The target is a non-specific lipid-transfer protein from Papaveroideae.

Target sequence: MAAPPSCNTVLNDLSPCLSYLSDKDPINLSTSCCHGIKELDKVVLEKKDRVTVCECIKSVLPEIGTIDNSRVQILLTKCGTKHKFLPRISSNMNCTK

Starting minibinder sequence: MKLSDKQVSEILEKFLKKEAKKAKKNGFTDADVDNLKKMVALGNILWKKFAKLWKKKYGEPTEELHNRFIVKMQLVFEEVMQ

Co-folded model of the target and the binder:
């Protein structure tokens, strides 16, 4: 019944957060970033959904540059989400873990 | 046809910078970039245009290309609207 989110959905929701997560823009979290995080929190319900999110992020690594993984964890807390659905982001991400 | 990741990124950036400058000239602002619904709506319009051009030159666009377009658009529009 419940299908995992599409990469279109995942990436549209996450893309406003990318400047915060990278070394490019150390500014405060944007309203659209937290809005997208809250929308994803609603649809990432199971491990298969987290795997989908991970694979979507992996597919766009060429565009997003270096990510500060300490900010990934802080982002979820700052946007008020309850569960960890973002993976550790690196050039050799393994989405099956 | 096999394009490198760098070549794809350059093609995306060239198209998106042109579209971002056009949007800025037509009144699109940094506040609009911070509006998720507006960015998604514009993104759908621009993807259809880009995909049509891509198909003519390189063949059917992949889902991966669409994924890369979405994130590159956000980054380019943020840069241009500053």
């Amino acid at each position: 019944m419940a299908a995992p989110p599409s990469c279109n959905t995942v990436l549209n929701d996450l893309s406003p957060c990318l400047s915060y997560l990278s070394d490019k823009d150390p500014i405060n979290l944007s309203t659209s970033c937290c809005h997208g995080i809250k929308e994803l929190d609603k649809v990432v319900l199971e491990k298969k959904d987290r795997v989908t999110v991970c694979e979507c992020i992996k597919s766009v690594l060429p565009e997003i540059g270096t990510i500060d993984n300490s900010r990934v964890q802080i982002l979820l807390t700052k946007c008020g989400t309850k569960h960890k659905f973002l993976p550790r982001i690196s050039s050799n991400m393994n989405c099956t873990k | 046809m096999k394009l490198s990741d760098k070549q794809v990124s350059e093609i995306l950036e060239k198209f998106l910078k042109k579209e971002a400058k056009k949007a800025k000239k037509n009144g699109f602002t940094d506040a609009d970039v911070d509006n998720l619904k507006k960015m998604v709506a514009l993104g759908n319009i621009l993807w259809k245009k880009f995909a049509k051009l891509w198909k003519k030159k390189y063949g059917e666009p992949t889902e991966e290309l669409h994924n890369r377009f979405i994130v590159k658009m956000q980054l380019v529009f943020e840069e241009v609207m500053q």

All structures and outcomes here are computed predictions, and none has been tested in the laboratory.

## Mutant 1: positions 68 and 78

What does R68F+E78N do to the starting binder, our first template? The mutant comes out far behind in the prediction, with no reliable placement on the target. In the template, R68 on helix 4 lies against the target's V60 and P62 and forms a salt bridge with its E63, while E78 hydrogen-bonds to the target's S19. Phenylalanine cannot pair with an acid and asparagine has less reach than glutamate, so either edit could be responsible.

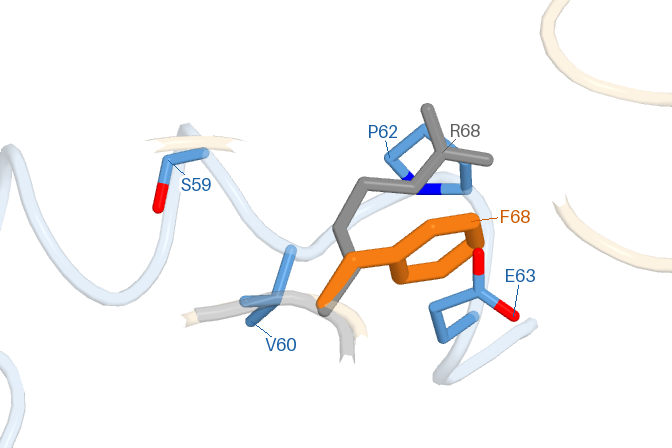
R68F, overlaid on the template's pose near target S59, V60, P62 and E63, with the old side chain gray, the new one orange and target residues blue. Only one of the repeated predictions is pictured each time, with dashes for its possible hydrogen bonds; a bond that most other predictions lack is treated as absent in the text.

## Mutant 2: positions 66 and 75

How does H66W+L75Y fare? It falls far behind the template. Both helix 4 positions previously only grazed the target. Now W66 rests against the target's N8, and Y75 meets its L18, S19 and I64, hydrogen-bonding to the L18 backbone. However, the binder's N67 loses its hydrogen bond to target S59, so the large rings may shift the helix.

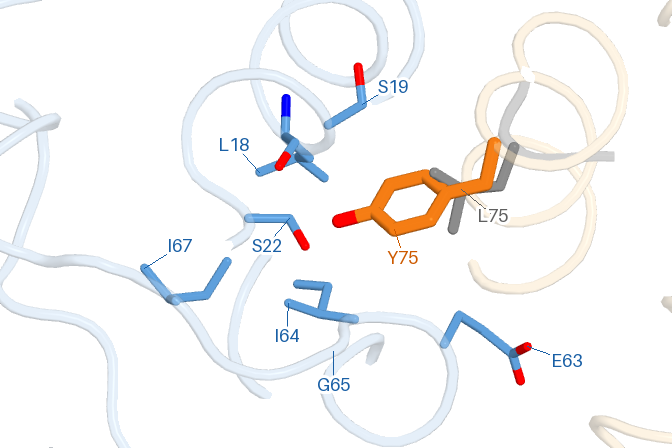
L75Y with target L18, S19 and I64.

## Mutant 3: positions 36 and 74

What follows from L36A+Q74H? This mutant comes out ahead in the prediction and becomes the template. Alanine on helix 3 gives up leucine's contact with target H35. On helix 4, H74 sits against target S15 and P16 as glutamine did, and the binder's L75 settles onto target L18. That added nonpolar contact may help, but neither edit can be credited alone.

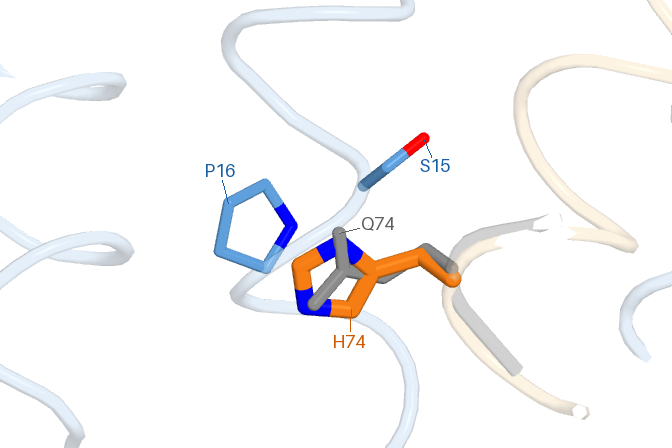
Q74H beside target S15 and P16.

## Mutant 4: positions 34, 67 and 68

Where does D34M+N67P+R68E land? Far behind, without a dependable pose. In the template, D34 on helix 2 hydrogen-bonds to target S32, and N67 touches target L11 and bonds to S59. Methionine is a poor substitute for a carboxylate, proline tends to disrupt helices, and E68 would face target E63 with a like charge. Any of these could explain the result.

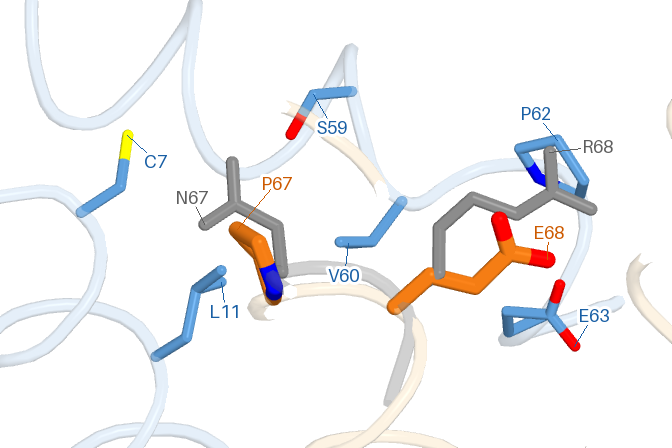
N67P and R68E, overlaid on the template's pose near target L11, S59, V60, P62 and E63.

## Mutant 5: positions 44 and 74

What does N44D+H74Q change? The prediction puts it about level with the template, which stays. Position 44 on helix 3 has no lasting target contact with either side chain. Q74 covers target S15 and P16 just as histidine does, although the binder's L75 slips off target L18. Neither histidine nor that leucine contact appears essential.

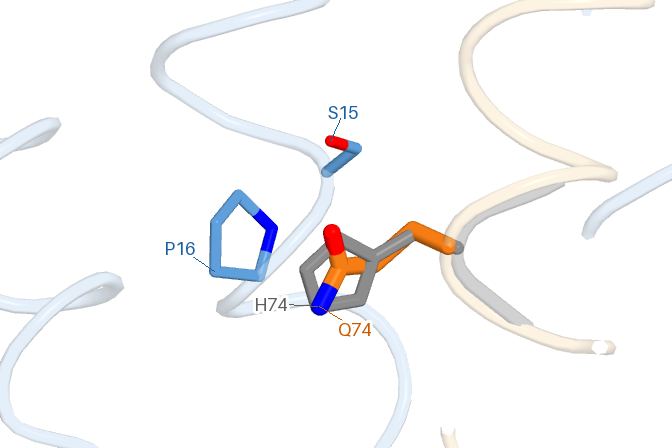
H74Q beside target S15 and P16.

## Mutant 6: positions 34 and 78

How does D34L+E78D compare? It comes out behind. L34 touches target S32 and bonds to it through backbone, but its side chain cannot hydrogen-bond. The shorter D78 only brushes target S19. The binder's N67 gains contact with target C7 and its H74 bonds to target N12, while its V71 leaves target L18 and E63. The losses apparently outweigh the gains.

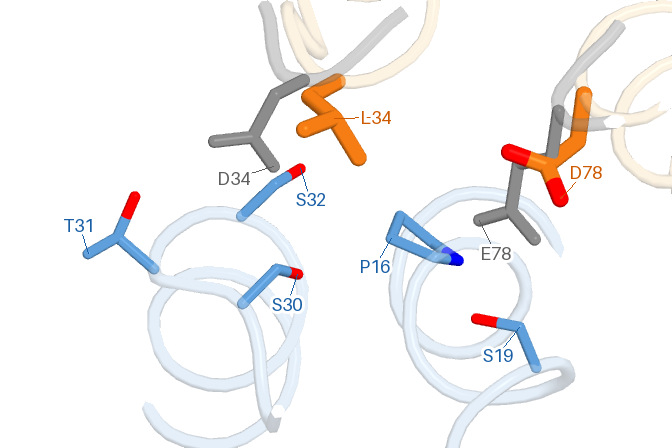
D34L and E78D with target P16, S19, T31 and S32.

## Mutant 7: positions 12, 64 and 70

What happens with L12Y+E64D+I70P? The mutant drops far behind, and its position on the target is uncertain. The binder's L12 on helix 1 and E64 on helix 4 have only marginal contacts in the template, whereas I70 nestles against target N8, L11 and N12. Proline there removes a bulky nonpolar side chain and may kink helix 4, making it the likeliest culprit, though unproven.

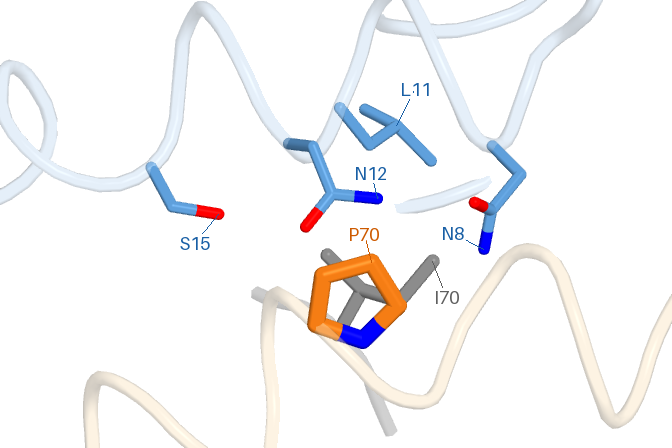
I70P with target N8, L11, N12 and S15.

## Mutant 8: positions 36, 48 and 74

What is the effect of A36L+K48P+H74Q? It comes out ahead in the prediction and takes over as the template. L36 now lies against target P16 and H35, and the binder's D34 additionally touches target T31 and bonds to its backbone. Q74 keeps target S15 and P16, while the binder's L75 loses target L18.

Because 36 and 74 have reverted, only K48P separates this design from the start. P48 has no stable target contact, so it presumably acts indirectly, perhaps by reshaping helix 3.

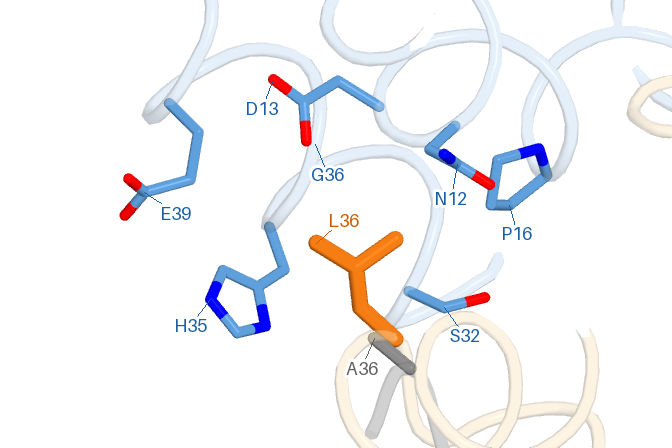
A36L with target P16, S32 and H35.

## Mutant 9: positions 34 and 67

How does the binder respond to D34E+N67E? It ends up far behind, with no trustworthy pose. Both edits lengthen a short polar side chain. E34 may overshoot aspartate's hydrogen bonds to target T31 and S32, and E67 would bring a charge beside the target's nonpolar L11, where asparagine fits and bonds to S59.

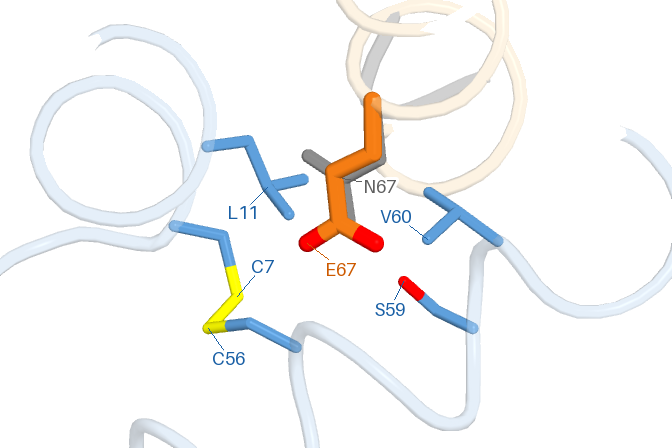
N67E, overlaid on the template's pose near target C7, L11, S59 and V60.

## Mutant 10: positions 34 and 67

What about D34N+N67R? This pair comes out far behind too. N34 merely skims target S30, T31 and S32, without aspartate's hydrogen bonds. R67 stretches across target C7 and L11 but loses the bond to S59, and the binder's L36 leaves target P16. Loose contact seems a poor exchange for well-aimed hydrogen bonds.

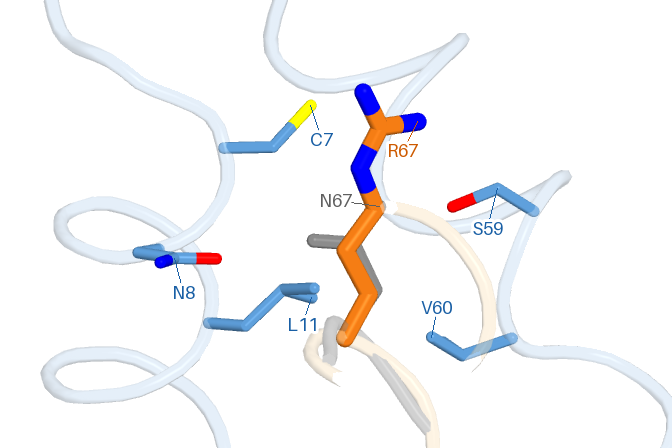
N67R with target C7, L11 and S59.

## Mutant 11: positions 33 and 64

Where does V33I+E64D stand? Far behind the template in the prediction. Before and after, binder position 33 on helix 2 just grazes target S32, and position 64 just grazes target S59. The binder's L36 loses target P16, but the contacts do not explain so large a drop from such conservative edits.

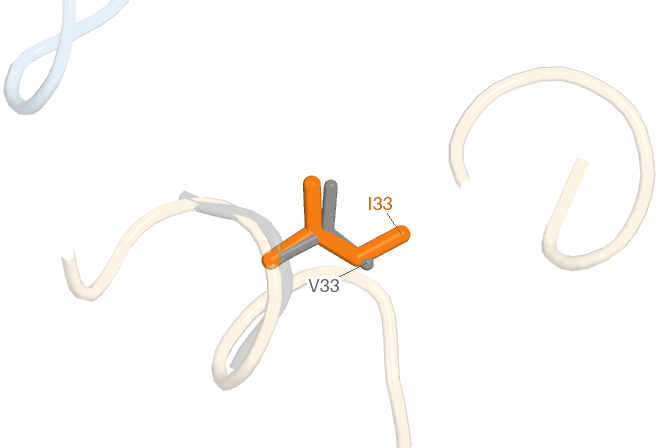
V33I, with no target residue near enough to draw.

## Mutant 12: positions 36 and 78

What does L36A+E78V bring? The mutant comes out behind. A36 loses target P16 and H35, nonpolar V78 cannot bond to target S19, and the binder's D34 lets go of target T31. The binder's L75 regains target L18, evidently without compensating. Since L36A was part of an earlier gain, position 78 is the stronger suspect, though the template has changed since then.

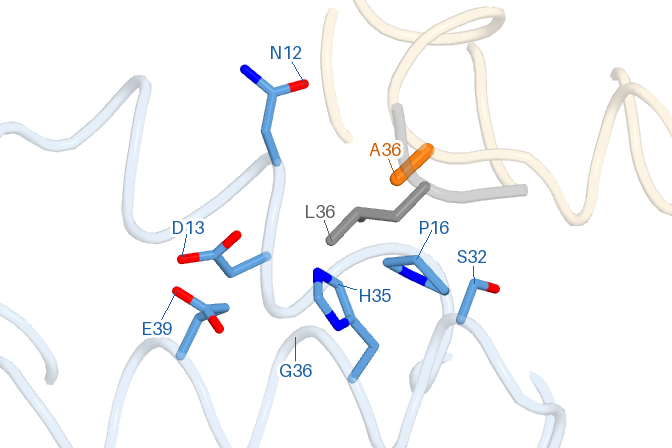
L36A with target P16, S32 and H35.

## Mutant 13: positions 64 and 79

How does E64T+E79K do? It moves ahead in the prediction and is the new template. Both edits are on helix 4: T64 hardly meets target S59, like the glutamate before it, and position 79 stays without a regular target contact. The contacts offer no explanation. The binder's more positive charge might matter, but the edits are not separated.

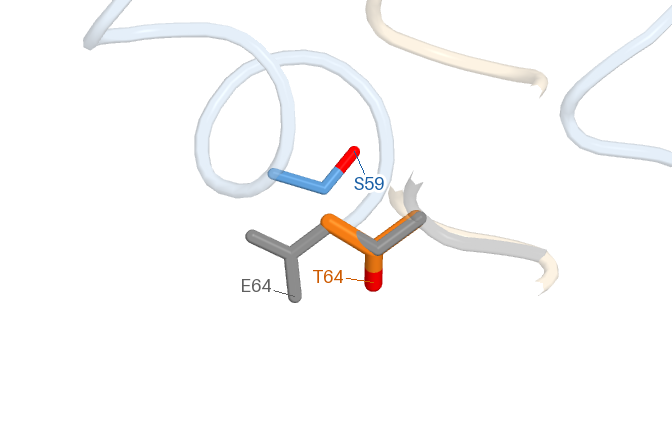
E64T near target S59.

## Mutant 14: positions 40, 63 and 75

What comes of V40D+E63R+L75Y? The prediction places it far behind. On helix 3, D40 hydrogen-bonds to target N12, which valine simply leaned against. The binder's position 63, formerly just brushing target C7, now bonds to target N8, and Y75 only skims target S19 and K24. Shielding aspartate's charge from water may cost more than the new bonds return, and L75Y has now appeared in two large drops.

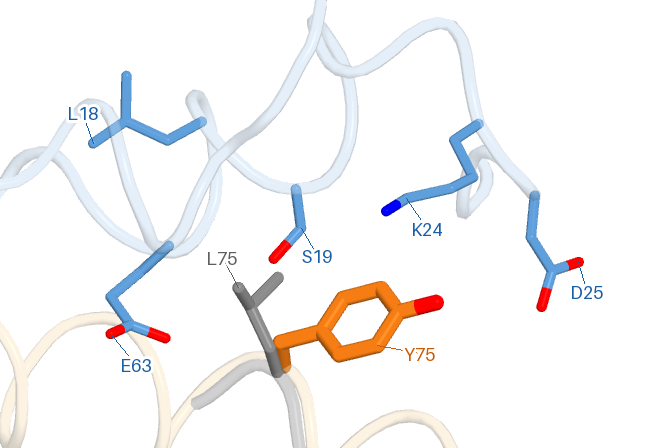
L75Y with target L18, S19, K24 and E63.

## Mutant 15: positions 35 and 72

How does N35K+K72E turn out? It trails far behind, with no convincing placement. The binder's N35 is a loop residue that scarcely reaches target S32, while its K72 on helix 4 forms a salt bridge with target E63. Reversing that charge would turn attraction into repulsion, the more plausible cause.

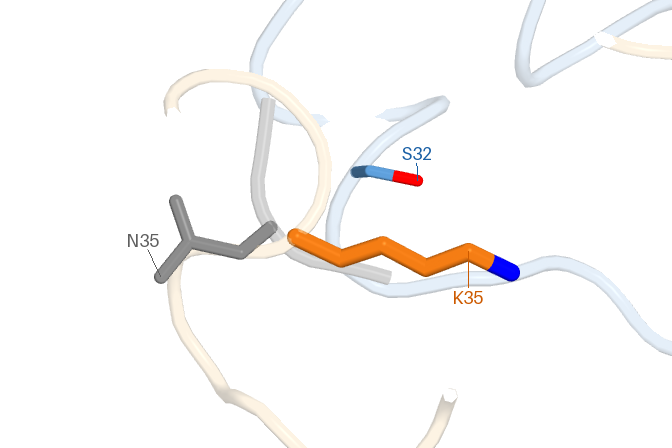
N35K, overlaid on the template's pose near target S32.

## Mutant 16: positions 64 and 78

What does T64N+E78L give? A mutant that comes out behind. N64 gains a hydrogen bond to the backbone of target S59, but the binder's N67 loses its own bond to that serine. L78 trades the bond to target S19 for contact with I27 in a target loop. The original polar pairings seem preferable, though their effects cannot be separated.

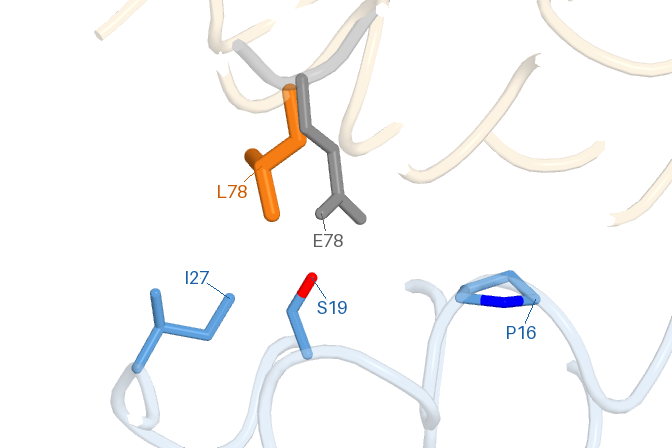
E78L with target P16, S19 and I27.

## Mutant 17: positions 36 and 71

How does L36Q+V71Y measure up? It comes out far behind. Q36 keeps target H35 and bonds to D13, but loses P16. On helix 4, V71 fits among target L11, L18, V60 and E63; tyrosine loses L11 and spreads to S15, S19 and I64. The ring may be too large for this mostly nonpolar site, despite its wider reach.

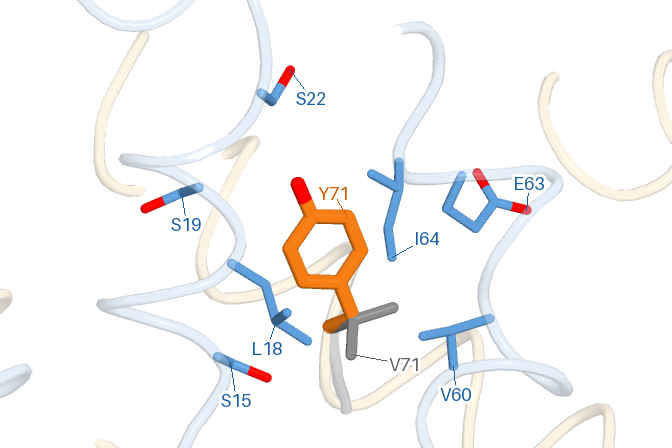
V71Y with target S15, L18, S19, V60, E63 and I64.

## Mutant 18: positions 70 and 71

What is the result of I70S+V71W? The mutant finishes far behind and finds no credible pose. Serine would leave a gap where I70 covers target N8, L11 and N12, while tryptophan would probably crowd valine's site by target L18 and V60. Together they alter the nonpolar center of the interface.

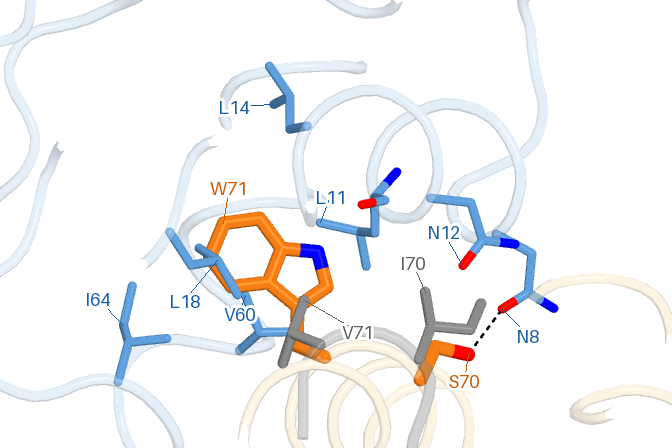
V71W and I70S with target N8, L11, N12, L18 and V60.

## Mutant 19: positions 5, 12 and 34

Where does D5L+L12R+D34N end up? Behind the template in the prediction. On helix 1, L5 loses aspartate's contact with target P62, and R12 forms a salt bridge with target E63, which leucine only grazed. Meanwhile the binder's S9 loses its hydrogen bond to that glutamate, R68 its salt bridge and K72 its close packing, suggesting that R12 displaces existing partners.

N34 keeps a bond to target S32 but loses T31. New contacts from the binder's R68 to the target's S59 backbone, and from V71 to target I64, apparently do not compensate.

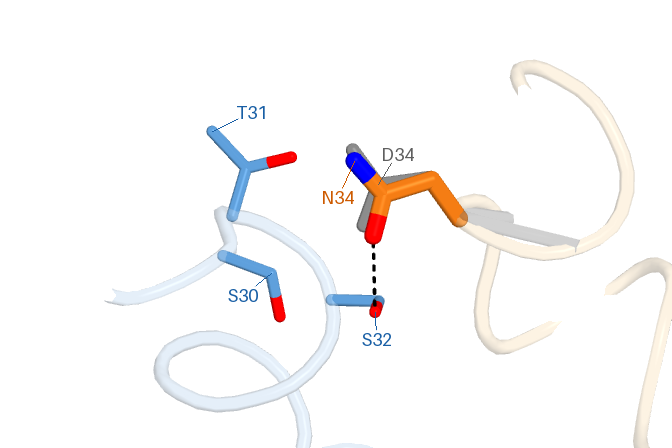
D34N with target S30, T31 and S32.

## What this target wants

The best design is mutant 13, which differs from the start by K48P+E64T+E79K. It comes out far ahead of the start in the prediction, with a confidently modelled interface.

Final sequence: MKLSDKQVSEILEKFLKKEAKKAKKNGFTDADVDNLKKMVALGNILWPKFAKLWKKKYGEPTETLHNRFIVKMQLVFEKVMQ

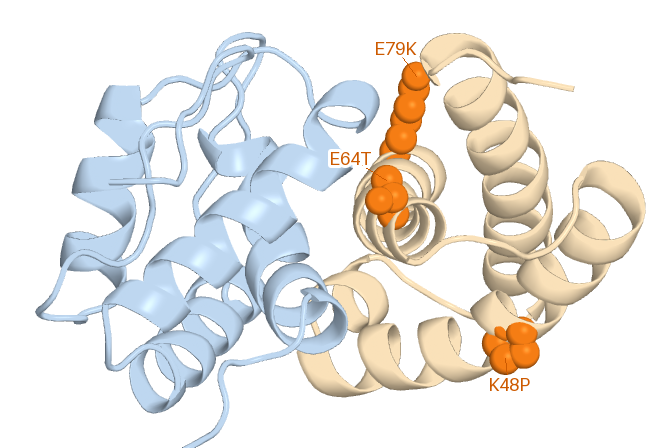
The final complex, with the target pale blue, the binder pale orange and side chains that differ from the start as orange spheres.

The predictions favor an interface carried by helix 4, with aliphatic I70 and V71 over the target's L11, L18 and V60. Positive R68 and K72 pair with target E63, supported by a hydrogen bond from the binder's S9, while the binder's D5 rests on target P62.

Around this center, they favor polar side chains of the right length: D34 for target T31 and S32, N67 for target S59, and E78 for target S19. Nonpolar L36 lies against target P16 and H35, and V40 against target N12, although alanine can be tolerated at 36. Glutamine or histidine at 74 suits target S15 and P16.

The predictions argue against proline at binder positions 67 or 70, large rings at 71 or 75, acids at 68 or 72, and trading established hydrogen bonds for extra contact. Most of these edits came in combinations, so individual blame remains an inference. The retained edits all lie at positions with little or no target contact, suggesting that the best route here is to preserve the binding face and adjust the residues around it.